The target is bS16, a protein of the small subunit of the bacterial ribosome. Its binding site combines hydrophobic side chains from several strands and a helix with surrounding loops rich in charged residues, especially lysine.

Target sequence: MLMIRLQRIGKLKQPTYRLVVSEKARDTQAGSLEILGEFNPLLKEKAVTFKEDRIKYWMSKGAQPSETVHNILIDLGIISGKKKGKVNISKKRQTKLDAKKSQPAA

The starting design is a helical minibinder of 73 residues: SAAERIRRLERLPKTIMTILEYGDDDLSSFREQLEAAYLAAVAELPPRLQRKYRRDFRRYRRRRAAAGGPPPQ

The predicted pose of the binder on its target:
Amino acid sequence: MLMIRLQRIGKLKQPTYRLVVSEKARDTQAGSLEILGEFNPLLKEKAVTFKEDRIKYWMSKGAQPSETVHNILIDLGIISGKKKGKVNISKKRQTKLDAKKSQPAA
Amino acid sequence: SAAERIRRLERLPKTIMTILEYGDDDLSSFREQLEAAYLAAVAELPPRLQRKYRRDFRRYRRRRAAAGGPPPQ
């Protein structure tokens, strides 16, 4: 199965990521088929350099974005749809209200 | 247009927060650096929008403090 996922490639103090398409079942360092872009939040002008055409091409070939990638692609307007995954903020908001009642404010 | 420029400026903090909220431990291992970059990106927004994103950031921080330890100040 083809997946589109983020790879963390930066070291300490260098938060850099690479968007790749790869085979899910083949987990080798050389397993990526193509680099689809980069994300480096420290590069203000070029922080998000995702290749929209290549992303859409691989998705048309059946590549599945990870939940995190799916949500990012929605944020960027590359795809449309509903956010996926563990919406921890919404569910944790309910839990947080209960915890807030039982904890002193910091 | 001004609206289009603002939408472009919002992309960076949105992407960072998605990694902080939805990313696994490996993706969010640069947490302090991502948090700093988020605030720097928010500072580029119009003041009206800065309030929204700073509120989201404080909510995120309080949630982490409740789960993992005292909040940094």

All structures and binding effects here are model predictions, so experiments might show something different. Substitutions always refer to the binder, and each variant is built on, and compared with, the current lead.

Problem: What happens with Gln33Met and Arg59Phe?

Solution: Predicted binding is about the same. In the binder's second helix, methionine rests against target Lys13 and Pro15 just as glutamine does. Position 59, in the third helix, has no lasting target contact either way. The starting design remains the current lead.

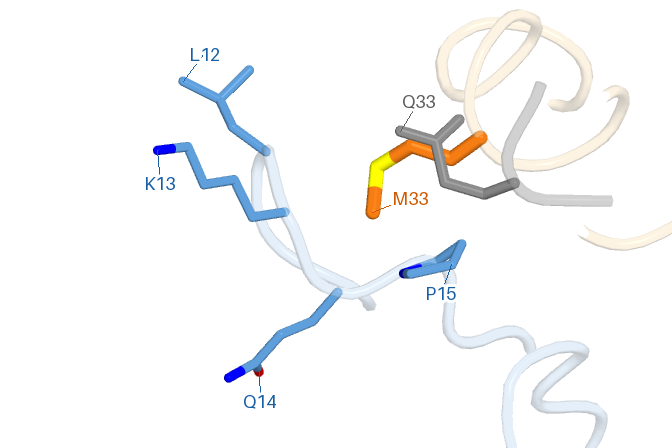
Gln33Met near target Lys13 and Pro15, with the old side chain gray, the new one orange and target residues blue. Only one of the repeated predictions is pictured each time, with dashes for its possible hydrogen bonds; some don't hold up in repeat predictions, and the text doesn't count them.

Problem: How do Leu34Tyr and Ala66Val fare?

Solution: Computed binding goes down. In the second helix, Leu34 touches target Pro41, while tyrosine also reaches Tyr17 and Phe39 and hydrogen-bonds to the Pro15 backbone. However, the binder shifts, and its Leu27 loses a contact with target Leu6 and a hydrogen bond to Tyr17. Accommodating the ring may cost more than it gains. Position 66 stays off the target.

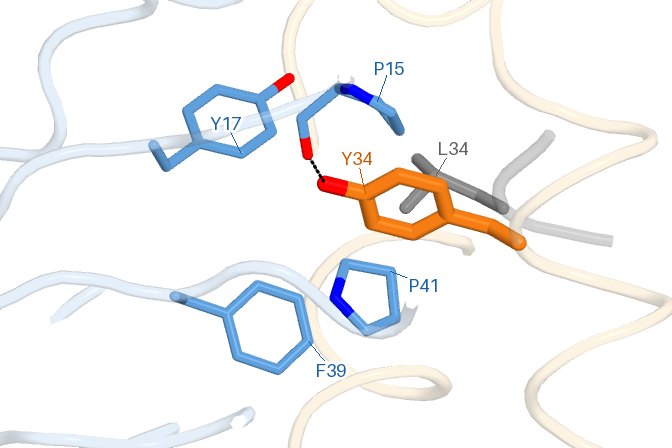
Leu34Tyr beside target Pro15, Tyr17, Phe39 and Pro41.

Problem: What do Glu21Asn and Arg63Phe do?

Solution: They leave predicted affinity essentially unchanged and are not kept. Asn21, in the first helix, forms a backbone-to-backbone hydrogen bond with target Asn88. Phe63, in the third, settles against target Ile89, which arginine only grazes. These added contacts bring no evident benefit.

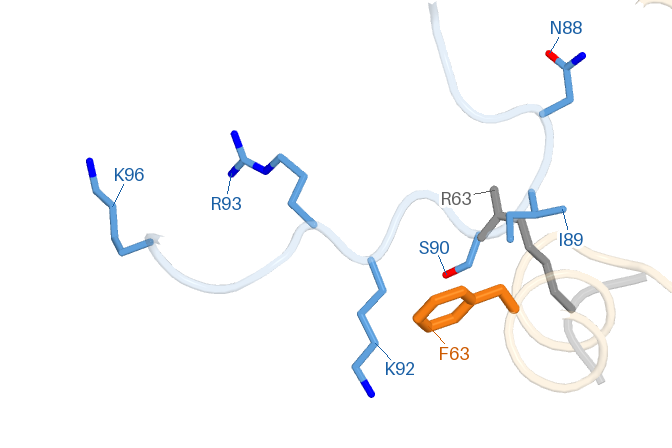
Arg63Phe near target Asn88, Ile89 and Ser90.

Problem: What is the effect of Ile16Phe?

Solution: It is predicted to weaken binding greatly. Ile16, in the first helix, lies against target Pro41. With phenylalanine, the binder cannot be placed reliably, so its new contacts are unknown. The rigid ring may be too bulky for this spot.

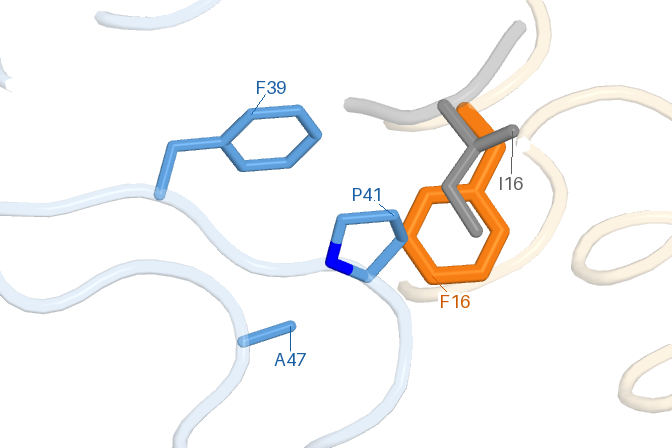
Ile16Phe with target Phe39, Pro41 and Ala47.

Problem: What about Asp26Asn and Phe30Tyr, in the loop after the first helix?

Solution: Computed binding holds steady. Asparagine gives up aspartate's salt bridge and backbone hydrogen bond to target Arg8. Tyrosine covers more surface than phenylalanine and hydrogen-bonds to the backbones of target Gly10 and Lys11. Loss and gain may cancel, and neither substitution is kept.

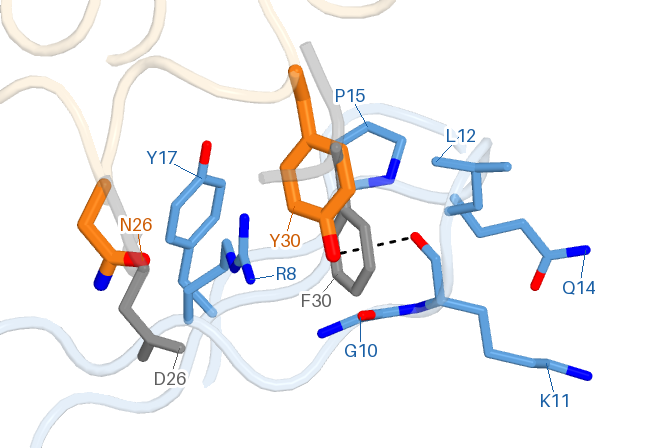
Phe30Tyr and Asp26Asn around target Arg8, Gly10, Lys11 and Pro15.

Problem: How does a variant with Ile16Met and Ala66Met compare?

Solution: Predicted binding is weaker. Met16 retains target Pro41 and adds Phe39, while Met66, in the third helix, brushes target Arg93. Elsewhere, binder Ser29 loses its hydrogen bond to target Arg8, and binder Phe30 leaves target Gln14 and Pro15. Position 16 may prefer isoleucine's compact shape, though this pair does not isolate it.

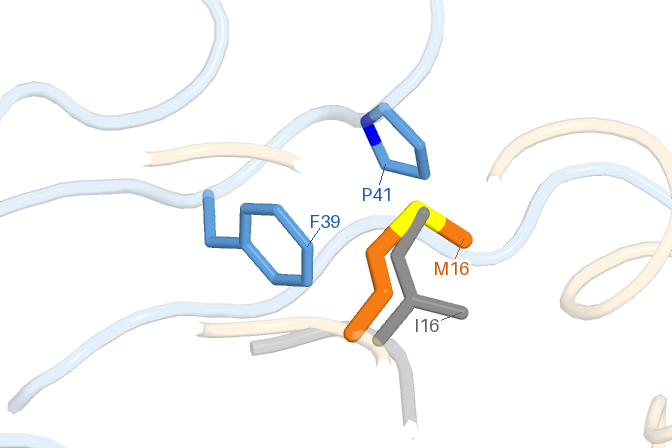
Ile16Met beside target Phe39 and Pro41.

Problem: What follows from Thr15Val and Thr18Val, in the first helix?

Solution: Computed binding goes up, and this variant becomes the current lead. Each substitution replaces a hydroxyl with a methyl group. Val15 keeps target Phe39 and Ile72 and adds Val48 and Leu76. Val18 stays against target Asn71 and Ile72 but gives up a hydrogen bond to Asp75. This largely hydrophobic patch seems to favor nonpolar partners, although the two contributions cannot be separated.

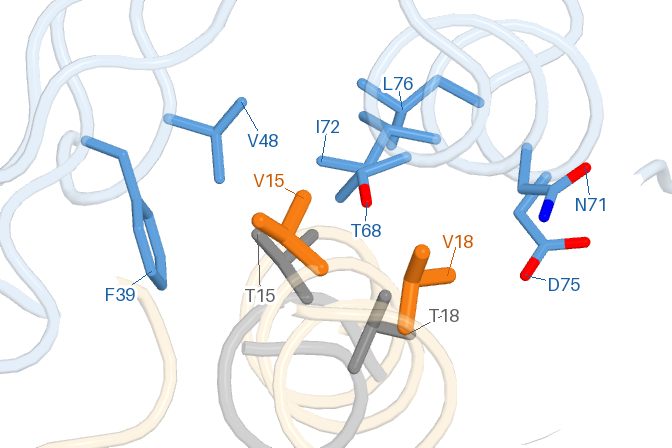
Thr15Val and Thr18Val among target Phe39, Val48, Asn71, Ile72, Asp75 and Leu76.

Problem: What does Ala67Glu do?

Solution: No real change in affinity is expected, and the current lead stands. In the third helix, alanine only skims target Ile89 and Ser90, and glutamate finds no stable partner. Little appears to be at stake here.

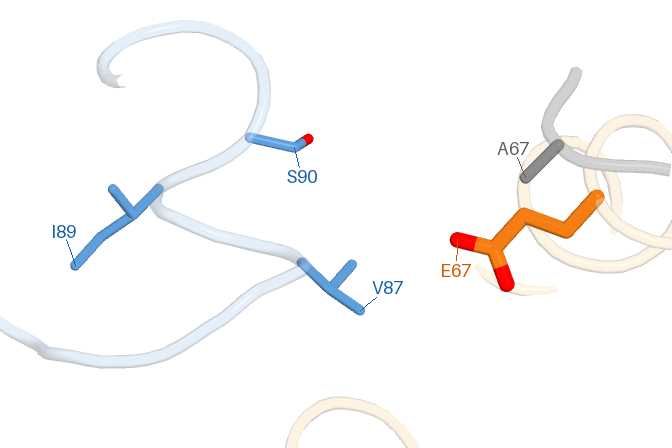
Ala67Glu near target Val87, Ile89 and Ser90.

Problem: How does Ile19Thr fare?

Solution: It is expected to reduce affinity. From the first helix, Ile19 nestles against target Leu6, Tyr17 and Phe39. Threonine, shorter and polar, hardly reaches them, probably leaving this hydrophobic patch poorly filled.

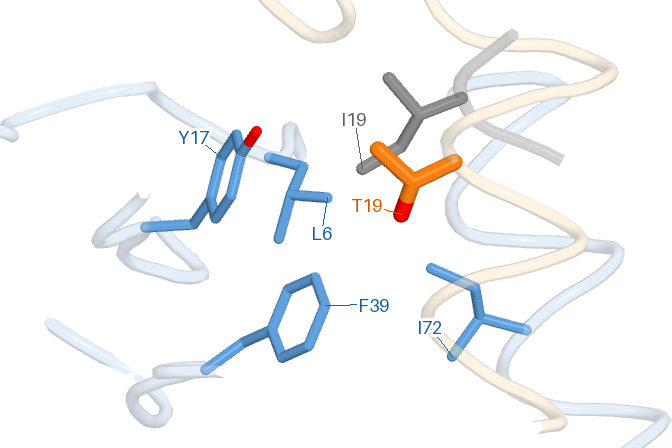
Ile19Thr with target Leu6, Tyr17, Phe39 and Ile72.

Problem: What happens with Leu27Val and Ala65Glu?

Solution: Computed binding goes down sharply. Leu27 extends from the binder's loop to target Leu6, Tyr17 and Thr68, and its backbone hydrogen-bonds to Tyr17. Valine maintains none of this. Position 65 is off the interface in both designs, so the loss of leucine's reach is the likelier cause.

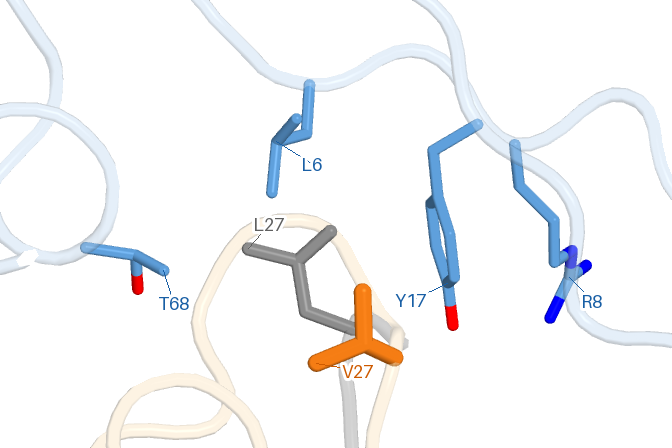
Leu27Val among target Leu6, Arg8, Tyr17 and Thr68.

Problem: What is the effect of Phe30Met?

Solution: Predicted binding is much the same, so the substitution is not kept. Phenylalanine lies against target Arg8, Gly10 and Pro15, whereas methionine meets Lys11 and Pro15. This loop position apparently does not need an aromatic ring.

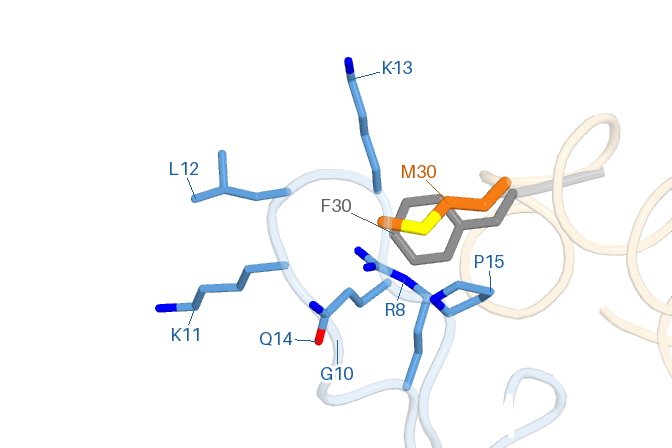
Phe30Met near target Arg8, Gly10, Lys11 and Pro15.

Problem: How do Arg5Asp, Val18Glu and Glu21Gln behave together?

Solution: These first-helix substitutions are predicted to weaken binding. Asp5 loses arginine's salt bridge to target Glu45. Glu18 gains a hydrogen bond to target Asn71 and a salt bridge to Lys83, but sits close to the likewise negative Asp75. Gln21 lacks the backbone hydrogen bond to target Asn88 that Glu21 makes in the current lead. Any of these drawbacks could contribute.

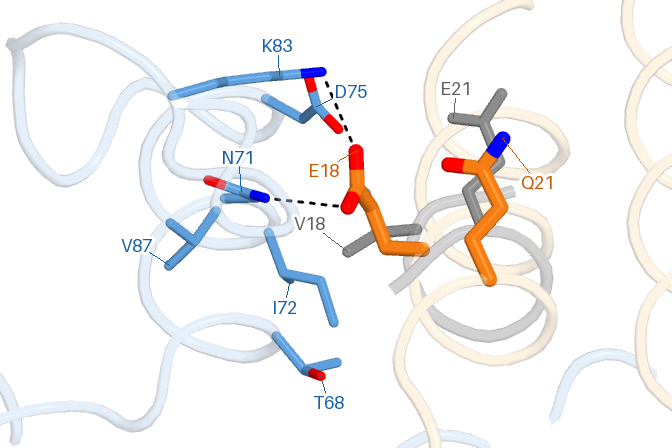
Val18Glu and Glu21Gln near target Asn71, Asp75, Lys83 and Val87.

Problem: What does Phe30Ser do?

Solution: It is expected to enhance affinity, and it joins the current lead. Serine keeps the contact with target Pro15 and hydrogen-bonds to target Arg8, where phenylalanine simply leans on it. A small polar group may suit this charged edge better, even though binder Asp26 loses its salt bridge to the same arginine.

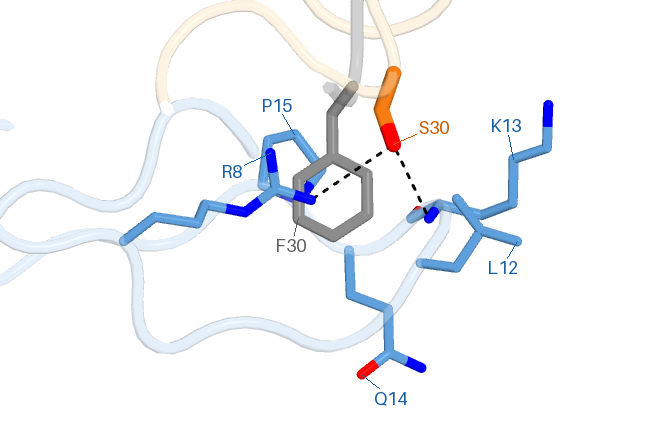
Phe30Ser near target Arg8 and Pro15, with the old binder laid onto the new pose.

Problem: What about Arg8Leu, in the binder's first helix?

Solution: Computed binding stays level. The binder's arginine has no lasting partner on the target, while leucine touches target Glu45. Binder Leu9 gains a contact with target Lys44, but binder Ala37 loses one with Pro41. The current lead is unchanged.

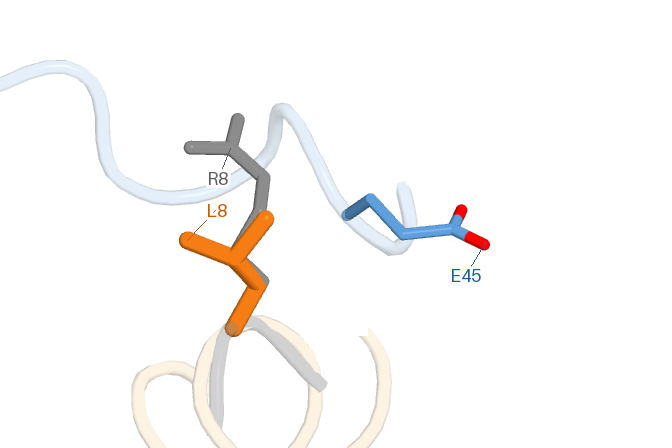
Arg8Leu beside target Glu45, with the old binder laid onto the new pose.

Problem: How does Arg8Leu fare alongside Ser28Leu and Arg48Ala?

Solution: Predicted binding is weaker. Leu8 now only grazes target Glu45, and binder positions 28, in the loop, and 48, in the third helix, have no stable target contact before or after. The contacts do not explain the decline.

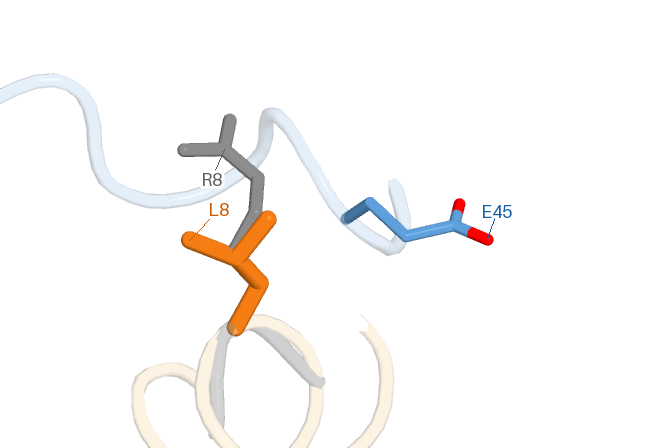
Arg8Leu and target Glu45, with the old binder overlaid on this variant's pose.

Problem: What follows from Ser29Lys and Phe57Met?

Solution: Computed binding goes down. In the binder's loop, Ser29 hydrogen-bonds to target Arg8 through both backbone and side chain. Lysine keeps only the backbone bond, and its positive charge is a plausible mismatch for arginine. Position 57 stays off the target, though an effect on the binder's own fold cannot be excluded.

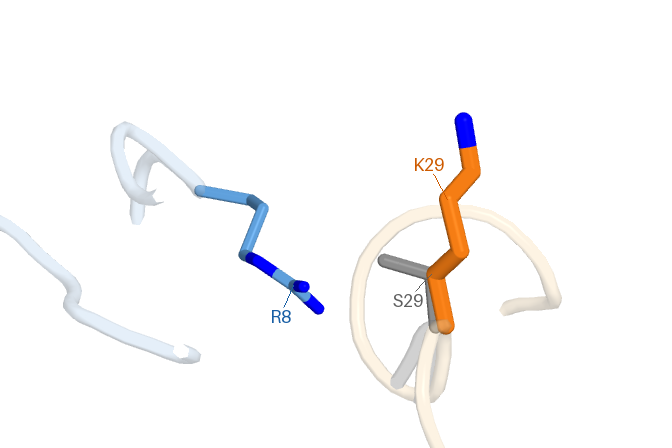
Ser29Lys beside target Arg8, with the old binder laid onto the new pose.

Problem: What happens with Arg8Leu, Pro13Ile and Glu21Leu?

Solution: The trio is predicted to strengthen binding, and all three enter the current lead. Leu8 touches target Glu45. Leu21 makes a backbone hydrogen bond with target Asn88, whereas Glu21 in the preceding lead just brushes Val87. Position 13 contacts the target in neither design, but replacing proline may steady the first helix. Arg8Leu alone makes no clear difference, which suggests that one or both companions matter.

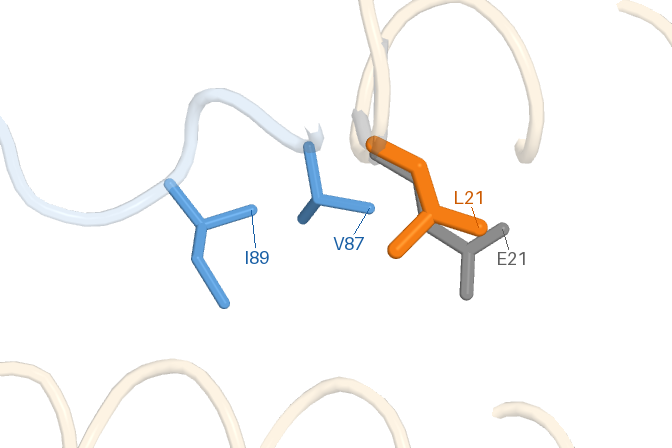
Glu21Leu near target Val87 and Ile89, with the old binder laid onto the new pose.

Problem: How do Leu9Val and Ser30Lys fare?

Solution: Predicted binding is far weaker. In the first helix, Leu9 rests on target Lys44, which the shorter valine scarcely reaches. Lys30 still touches target Pro15 but trades serine's hydrogen bond to target Arg8 for a positive charge beside it. Repulsion is a likely contributor, though neither substitution is tested alone.

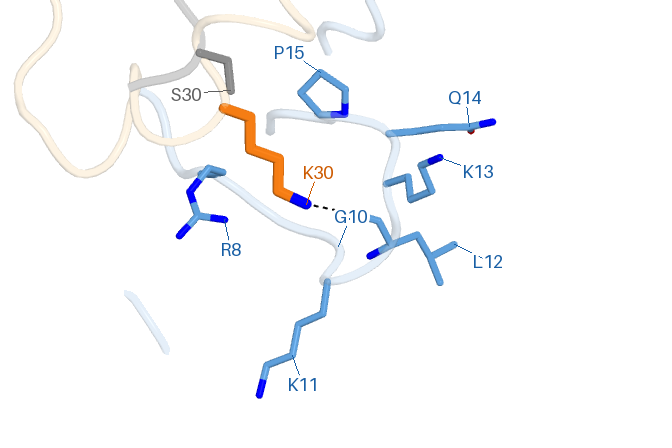
Ser30Lys near target Arg8, Gln14 and Pro15.

The best design overall carries Arg8Leu, Pro13Ile, Thr15Val, Thr18Val, Glu21Leu and Phe30Ser, and its predicted binding is far stronger than that of the starting design.

Final sequence: SAAERIRLLERLIKVIMVILLYGDDDLSSSREQLEAAYLAAVAELPPRLQRKYRRDFRRYRRRRAAAGGPPPQ

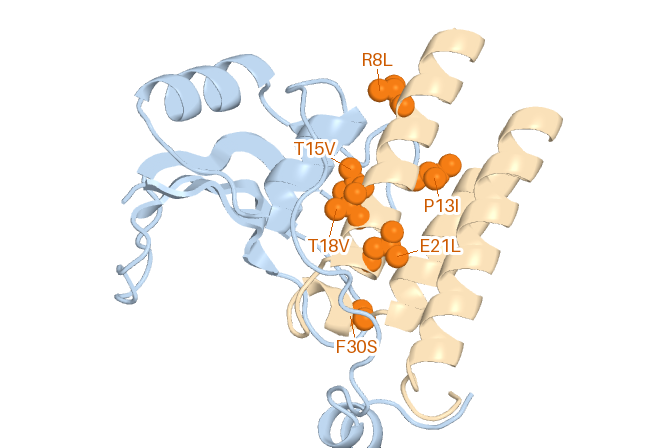
The final complex, with the target pale blue, the binder pale orange and side chains that differ from the start shown as orange spheres.

Against this target, the predictions favor a helix with a closely fitted hydrophobic face. Binder Leu12, Val15, Ile16 and Ile19 surround target Phe39, while binder Val15 and Val18 cover target Ile72. Valine is preferred to threonine at 15 and 18 as a pair, and isoleucine is the best of the options tried at 16 and 19. From the following loop, Leu27 supplies the reach needed to meet target Leu6 and Tyr17.

Around that core, the predictions favor small hydrogen-bonding side chains at binder positions 29 and 30, facing target Arg8. The best design also pairs binder Arg5 with target Glu45, rests Leu9 on target Lys44, makes backbone hydrogen bonds to target Asn88 and has no proline at position 13.

The changes to avoid, several of them inferred from combined substitutions, are bulkier residues at binder positions 16 and 34, shorter ones at 9, 19 and 27, a negative charge beside target Asp75 and a positive one beside target Arg8. Extra contacts alone do not reliably improve computed binding, and matching the local shape and charge appears to matter more.